The target is a Par3/HAL N-terminal domain-containing protein from Protostomia.

Target sequence: MKVSVRVRGEWLAVPCRDGRQTVRWLGEEALRRYMKLKPSSFLDGRTEKVYQVRKTRGGAIIDGDDIIRNVLDDNEFLSVGTCRAITEKQTRAPP

Starting antibody Fv, numbered sequentially along each chain: VH: EVQLVESGGGLVKPGGSLRLSCAASGFTFSNFYMHWVRQTPEKRLEWVATIDEDGDETYFPDSVKGRFTISRDNAKNSLYLQMNSLRAEDTAVYYCARDEGAGFGLAPGGMDVWGQGTTVTVSS VL: DIVMTQTPLSLSVTPGQPASISCKSSQRHLGDVMILMVNWYLQKPGQSPQLLIYYTSNRESGVPDRFSGSGSGTDFTLKISRVEAEDVGVYYCMQVRLHKLTFGGGTKVEIK

Here is the predicted structure of the unmutated complex.
Amino acid sequence: MKVSVRVRGEWLAVPCRDGRQTVRWLGEEALRRYMKLKPSSFLDGRTEKVYQVRKTRGGAIIDGDDIIRNVLDDNEFLSVGTCRAITEKQTRAPP
Amino acid sequence: EVQLVESGGGLVKPGGSLRLSCAASGFTFSNFYMHWVRQTPEKRLEWVATIDEDGDETYFPDSVKGRFTISRDNAKNSLYLQMNSLRAEDTAVYYCARDEGAGFGLAPGGMDVWGQGTTVTVSS
Amino acid sequence: DIVMTQTPLSLSVTPGQPASISCKSSQRHLGDVMILMVNWYLQKPGQSPQLLIYYTSNRESGVPDRFSGSGSGTDFTLKISRVEAEDVGVYYCMQVRLHKLTFGGGTKVEIK
């Protein structure tokens, strides 16, 4: 299965294979793919972290611990919320 | 039923000012980015302004930047466009539009609901 | 800045025949990972624009299945499998990149 994921205003294709990974993994994979396009995001000593995954239309939050195939269909459109944090702040939720 | 109703259009001389309003109903207005889009007499559609869900961030094309201001009043479910230093090329039908994606600090996704438009004519 | 080029500028179609509208983004090279997406809008005579297709290929609720969207890279197509009298109007593609919304110049569809 494959989904379309928006990260910081860019759409990315994210393959999910059989969908057995978590929604958190999906968000992190989308961010990883985004960083290949925009590697300058690491220049200020900060790292990007996923804090939220939503359905793009309507904005419904999807729990990061849910399994992809249980909560998402093939060809879903998702948005990933990211935040920049120094390493010590990686677990802090953004505002 | 989601509805957007524009008002405040009219005839104004070059260099003048005009304030447009948009009344929203049928959805939680404060959750959405909102846009103004205009349609020229030649039927071209042109993006004019965007505002985020609480009014903290605004965006404009260069053609109107510094002359136009977008604002919202979430308590009144209302969107506004203040147009200053108007020019003949600002003559258009002005539409209010709701962004199709969740706001929540994310980038705008486009428009899914449009109002009926209000006509602005800038002429001597 | 992105320019969205629509072709043709106008299209006269016999009822029941197919129609095809092209939209091309000027966005330079995207790589294999990034996807460009467009929305399609129809403005019927005397009406405001209405959303037909979102994210390149998804029909908005209430849109007949004779409308279909597709795209690859920077090239996007709206197809109407059998044009009906109610499909008359101007069709616009639109792309969002970052915070900028860019429309195509429009394609007028009429019945001959």

All structures and binding changes described here are computational predictions, not experimental observations.

Round 1 makes light V96L and R97S in CDR-L3, and the pair is predicted to be neutral. Light position 96 only grazes the target either way. Light Ser97 gives up a salt bridge to target Glu10 but also removes a positive charge near target Lys38, effects that may cancel. The starting design remains the incumbent.

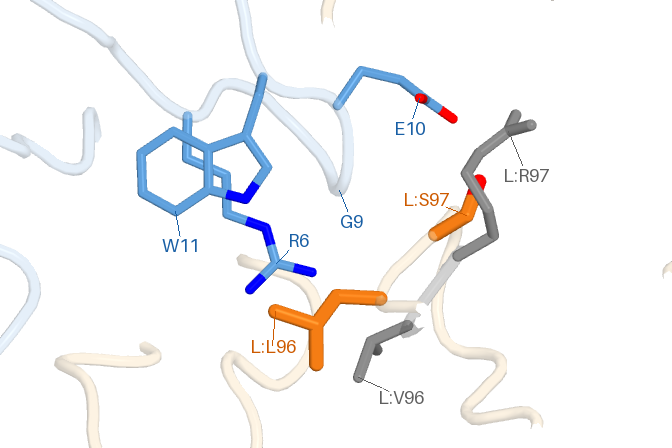
Light V96L and R97S near target Arg6, Glu10 and Trp11, with old side chains gray, new ones orange and target residues blue. Only one of the repeated predictions is pictured each time, with dashes for its possible hydrogen bonds; the text follows the consensus of the predictions, so the two can differ.

Round 2 pairs heavy G109Y with light V33W, and predicted affinity falls sharply. In the incumbent, heavy Gly109 lies near target Arg6, and light Val33 rests against target Leu12 and Arg33. The variant cannot be placed reliably, so its contacts cannot show whether either large ring is responsible.

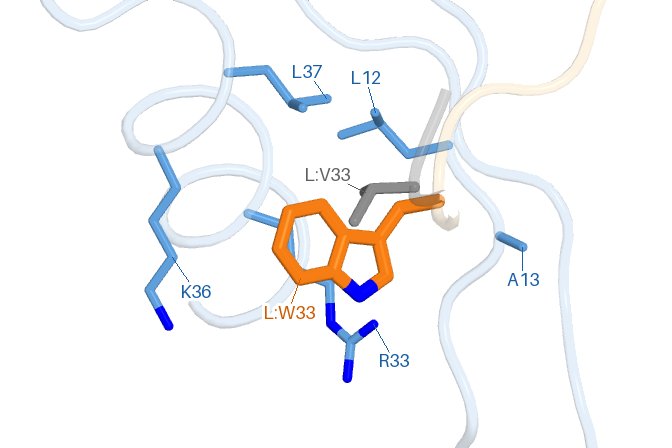
Light V33W beside target Leu12, Ala13 and Arg33.

Round 3 tries light I35V, leaving predicted affinity about level. The shorter side chain loses target Leu12 but keeps its packing with target Trp11 and Ala13 and its backbone hydrogen bond to Trp11. The missing methyl group appears dispensable.

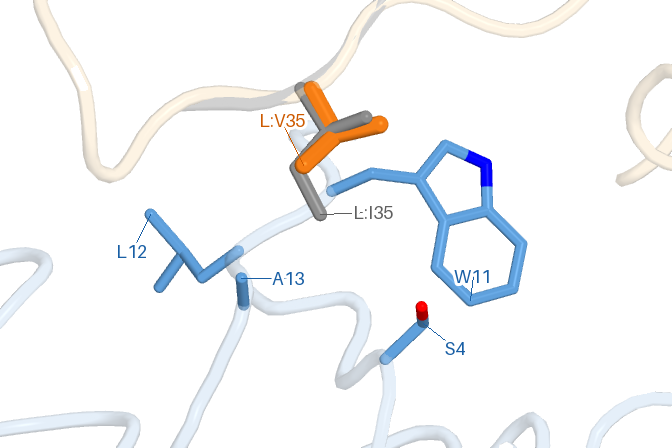
Light I35V with target Trp11, Leu12 and Ala13.

In round 4, heavy G109D and light M34Y are together predicted to be neutral. Light Tyr34 covers target Glu10 and Leu37 as methionine does. Heavy Asp109 gains a salt bridge to target Arg6 and heavy Leu106 meets target Arg8, but heavy Glu100 loses its bridge to target Arg57, plausibly an even trade.

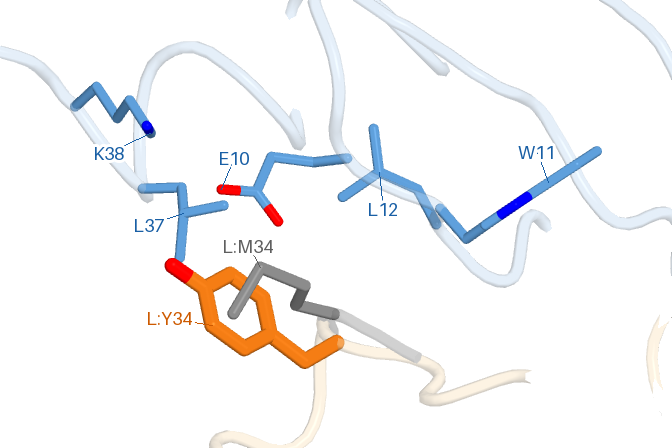
Light M34Y near target Glu10 and Leu37.

Round 5 brings heavy G101N and F104W, which are expected neither to help nor to hurt. Heavy Asn101 makes only glancing contact. Heavy Trp104 stays on target Arg54 and reaches target Gly59 and Arg92 through Pro94, while light Met34 leaves target Leu37. A larger aromatic seems tolerated here.

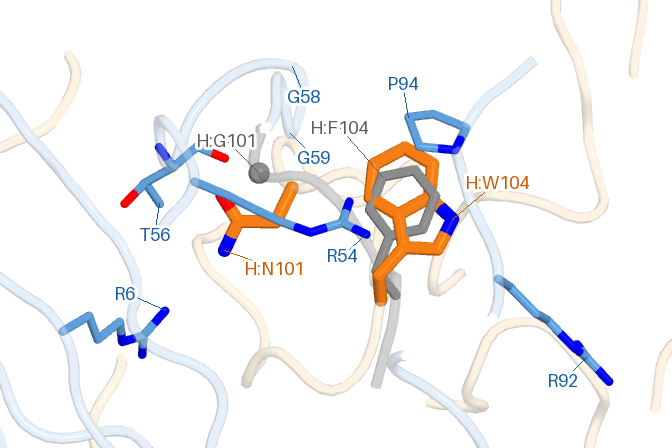
Heavy G101N and F104W among target Arg6, Arg54, Thr56 and Arg92.

Round 6 makes light V33Y, and the modelled interface improves. This CDR-L1 residue keeps its backbone hydrogen bond to target Ala13 and its contact with target Arg33, though it leaves target Leu12. An aromatic face may suit arginine's flat, charged end better than valine does. Light Tyr33 is carried forward in the new incumbent.

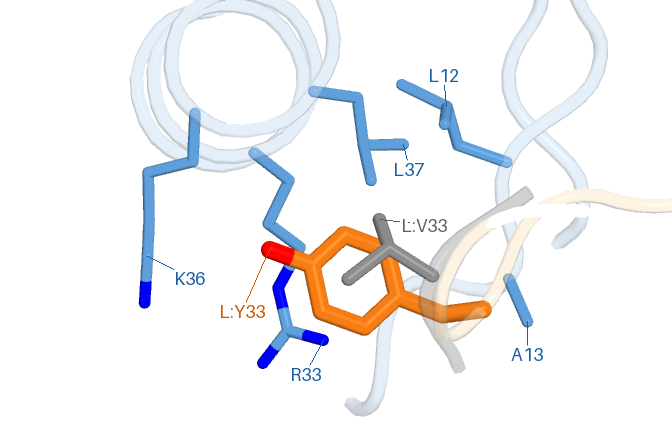
Light V33Y beside target Ala13, Arg33 and Lys36.

Round 7 combines light I35L and R97K, a pair predicted to be deleterious. Light Leu35 retains isoleucine's contacts and adds target Ser4, while light Lys97 still pairs with target Glu10 near target Lys38. The contacts do not explain the decline.

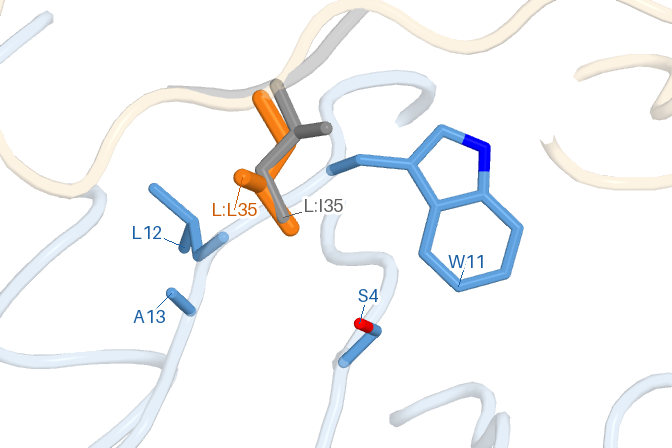
Light I35L with target Ser4, Trp11, Leu12 and Ala13.

With heavy E100D in round 8, predicted affinity falls. This CDR-H3 residue still lies against target Arg57, but a backbone hydrogen bond replaces the salt bridge. Aspartate is one methylene shorter and probably cannot bring its charge close enough.

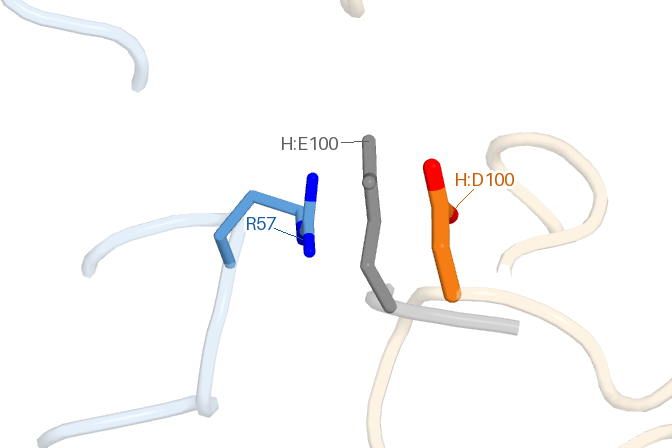
Heavy E100D next to target Arg57.

Round 9 tries heavy E100Y and F104V, and the modelled interface deteriorates. Heavy Tyr100 touches target Arg57 without pairing charges, although heavy Asp112 takes up a salt bridge there. Heavy Val104 keeps target Arg54 and adds Ser79, but loses target Tyr51, Gln52 and Pro94. Either edit could account for the cost.

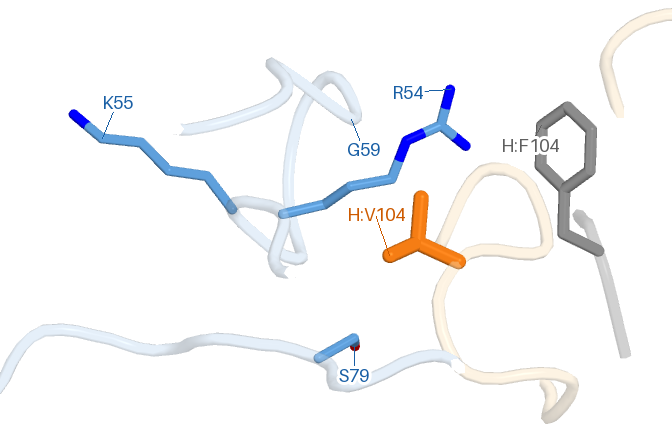
Heavy F104V near target Arg54 and Ser79, with the old binder laid onto the new pose.

Round 10 introduces heavy D56E and light M37Y, which are expected to hurt. Heavy position 56 has no lasting target contact either way. Light Tyr37 keeps target Trp11 and Phe77 and hydrogen-bonds to target Ser4, but light Ile35 loses its packing with target Trp11 and Leu12. The ring may crowd its neighbour.

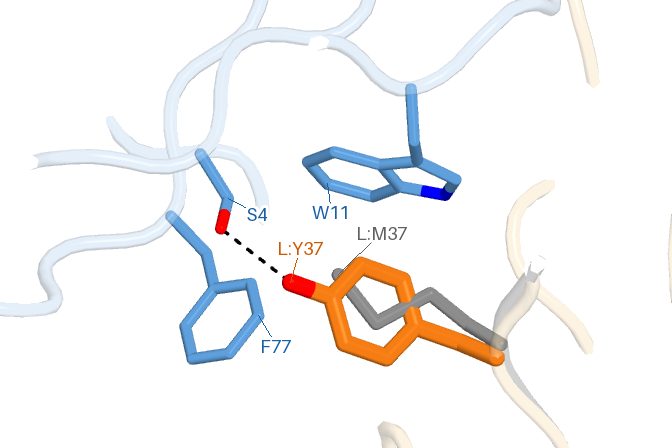
Light M37Y among target Ser4, Trp11 and Phe77.

In round 11, light I35D and Y54D are predicted to be strongly deleterious. The incumbent sets light Ile35 against target Trp11, Leu12 and Ala13, and light Tyr54, a framework residue, against target Arg57. Burying a charge on the nonpolar patch or removing the ring could be costly, but there is no dependable model of this complex to check.

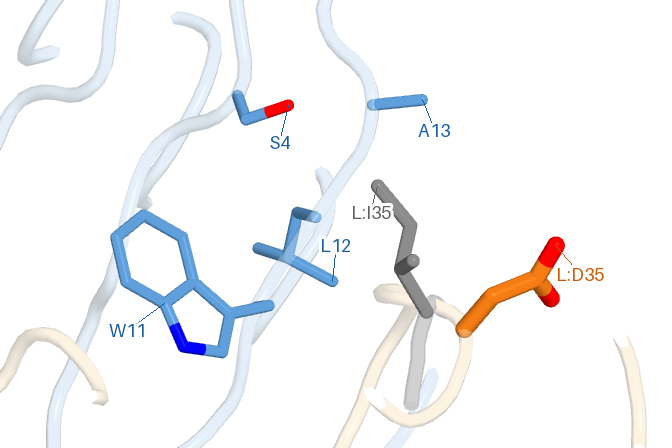
Light I35D near target Trp11, Leu12 and Ala13, with the variant laid onto the earlier design's pose.

Round 12 makes heavy A107K and light Y33L, and predicted affinity falls steeply. No trustworthy binding arrangement emerges. Judging from the incumbent, heavy Lys107 would put a positive charge near target Arg6, and light Leu33 would remove the ring from target Arg33. Either might contribute.

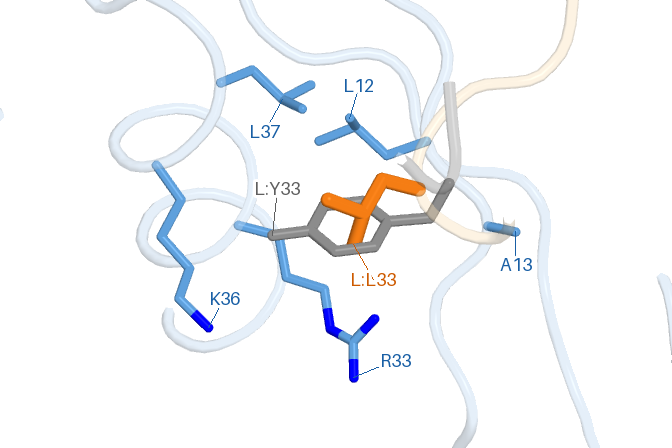
Light Y33L beside target Ala13, Arg33 and Lys36.

Round 13 pairs heavy G101F with P108D, a combination predicted to be beneficial. Where glycine only skims target Thr56, heavy Phe101 presses against target Thr56 and Arg57 and makes a backbone hydrogen bond to target Arg6. Heavy Asp108 replaces proline's backbone hydrogen bond to that same Arg6 with a salt bridge. Added packing and charge pairing may both matter, but the binder also shifts, and neither edit is isolated. Both enter the incumbent.

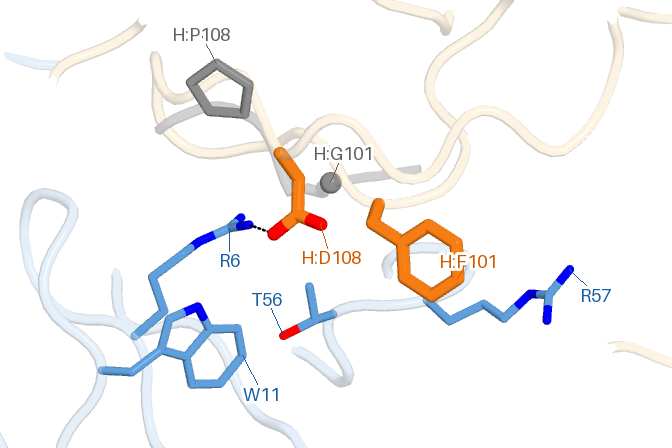
Heavy G101F and P108D with target Arg6, Trp11, Thr56 and Arg57.

Round 14 tries heavy G103D and F104V, which are expected to hurt. Heavy Asp103 gains a salt bridge to target Arg54 and a hydrogen bond to target Ser79. However, heavy Val104 merely brushes that arginine, whereas phenylalanine spans target Tyr51, Gln52, Arg54 and Ser79 through Gly81. Together with round 9, this suggests that valine is too small, though it is never tested alone.

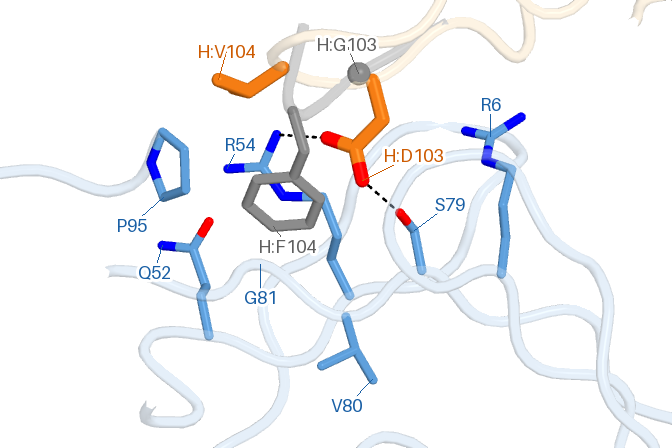
Heavy G103D and F104V near target Gln52, Arg54 and Ser79.

With heavy D108Y and light I35Y in round 15, the modelled interface deteriorates severely. Light Tyr35 keeps most of isoleucine's contacts and hydrogen-bonds to target Ser4. Heavy Tyr108 gains packing and a hydrogen bond to target Ser79, but target Arg6 loses both its salt bridge to this position and its hydrogen bond to heavy Phe101. Those polar losses may outweigh the added contact.

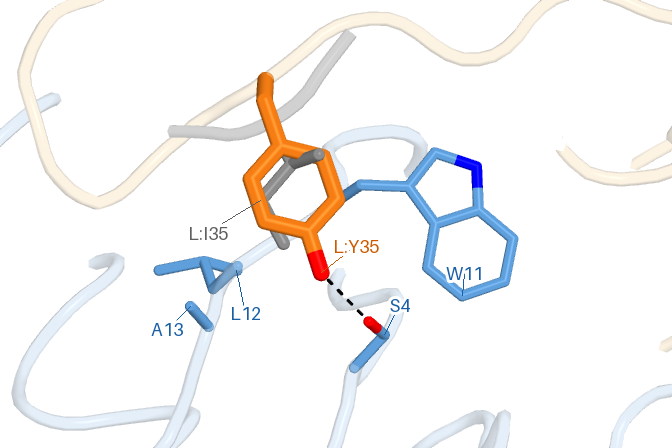
Light I35Y with target Ser4, Trp11, Leu12 and Ala13.

Round 16 combines heavy L106D and light M37L, and predicted affinity rises. Heavy Asp106 keeps leucine's contacts with target Arg6, Arg8 and Gly9, adding a salt bridge to Arg6 and a hydrogen bond to the Gly9 backbone. Light Leu37 sits on target Trp11 and Phe77 like methionine. Elsewhere some packing is lost, while hydrogen bonds form from heavy Glu100 to target Gly58 and from heavy Asp108 to target Trp11. The richer polar network is a plausible cause, but the gain belongs to the pair, and both edits are kept.

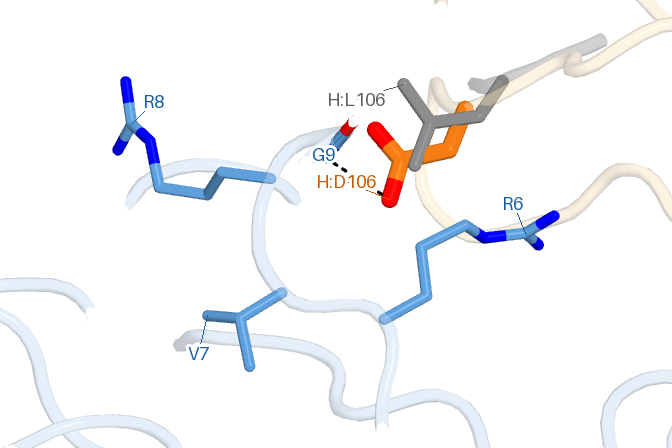
Heavy L106D beside target Arg6, Arg8 and Gly9.

The best design overall carries heavy G101F, L106D and P108D with light V33Y and M37L, and is predicted to bind far better than the start.

Its sequence: VH: EVQLVESGGGLVKPGGSLRLSCAASGFTFSNFYMHWVRQTPEKRLEWVATIDEDGDETYFPDSVKGRFTISRDNAKNSLYLQMNSLRAEDTAVYYCARDEFAGFGDADGGMDVWGQGTTVTVSS VL: DIVMTQTPLSLSVTPGQPASISCKSSQRHLGDYMILLVNWYLQKPGQSPQLLIYYTSNRESGVPDRFSGSGSGTDFTLKISRVEAEDVGVYYCMQVRLHKLTFGGGTKVEIK

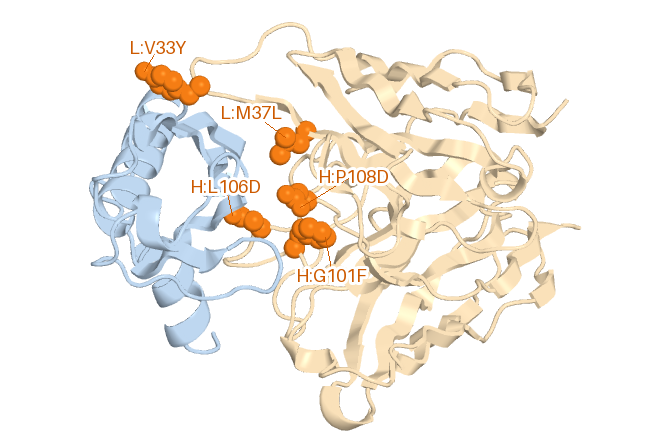
The whole final complex, with the target pale blue, the binder pale orange and side chains that differ from the start as orange spheres.

The predictions favor a binder that meets this target's arginines with acids and aromatic rings. Target Arg6 takes aspartates at heavy 106 and 108. Target Arg57 takes glutamates at heavy 100 and light 60, flanked by heavy Phe101 and light Tyr54. A large aromatic at heavy 104 suits the surface around target Arg54, and tyrosine at light 33 suits target Arg33. Heavy Asp52 and Glu53 also pair with target Lys89, though neither is varied.

Around target Trp11 and Phe77, the predictions favor medium-sized nonpolar side chains at light 35 and 37, alongside light Tyr55, with the CDR-L1 backbone hydrogen-bonded to target Trp11 and Ala13. They argue against shortening heavy Glu100. Less certainly, since the evidence comes from paired edits, they discourage shrinking heavy Phe104, replacing heavy Asp108, adding positive charge near target Arg6, and placing an acid at light 35 or tyrosine at light 35 or 37.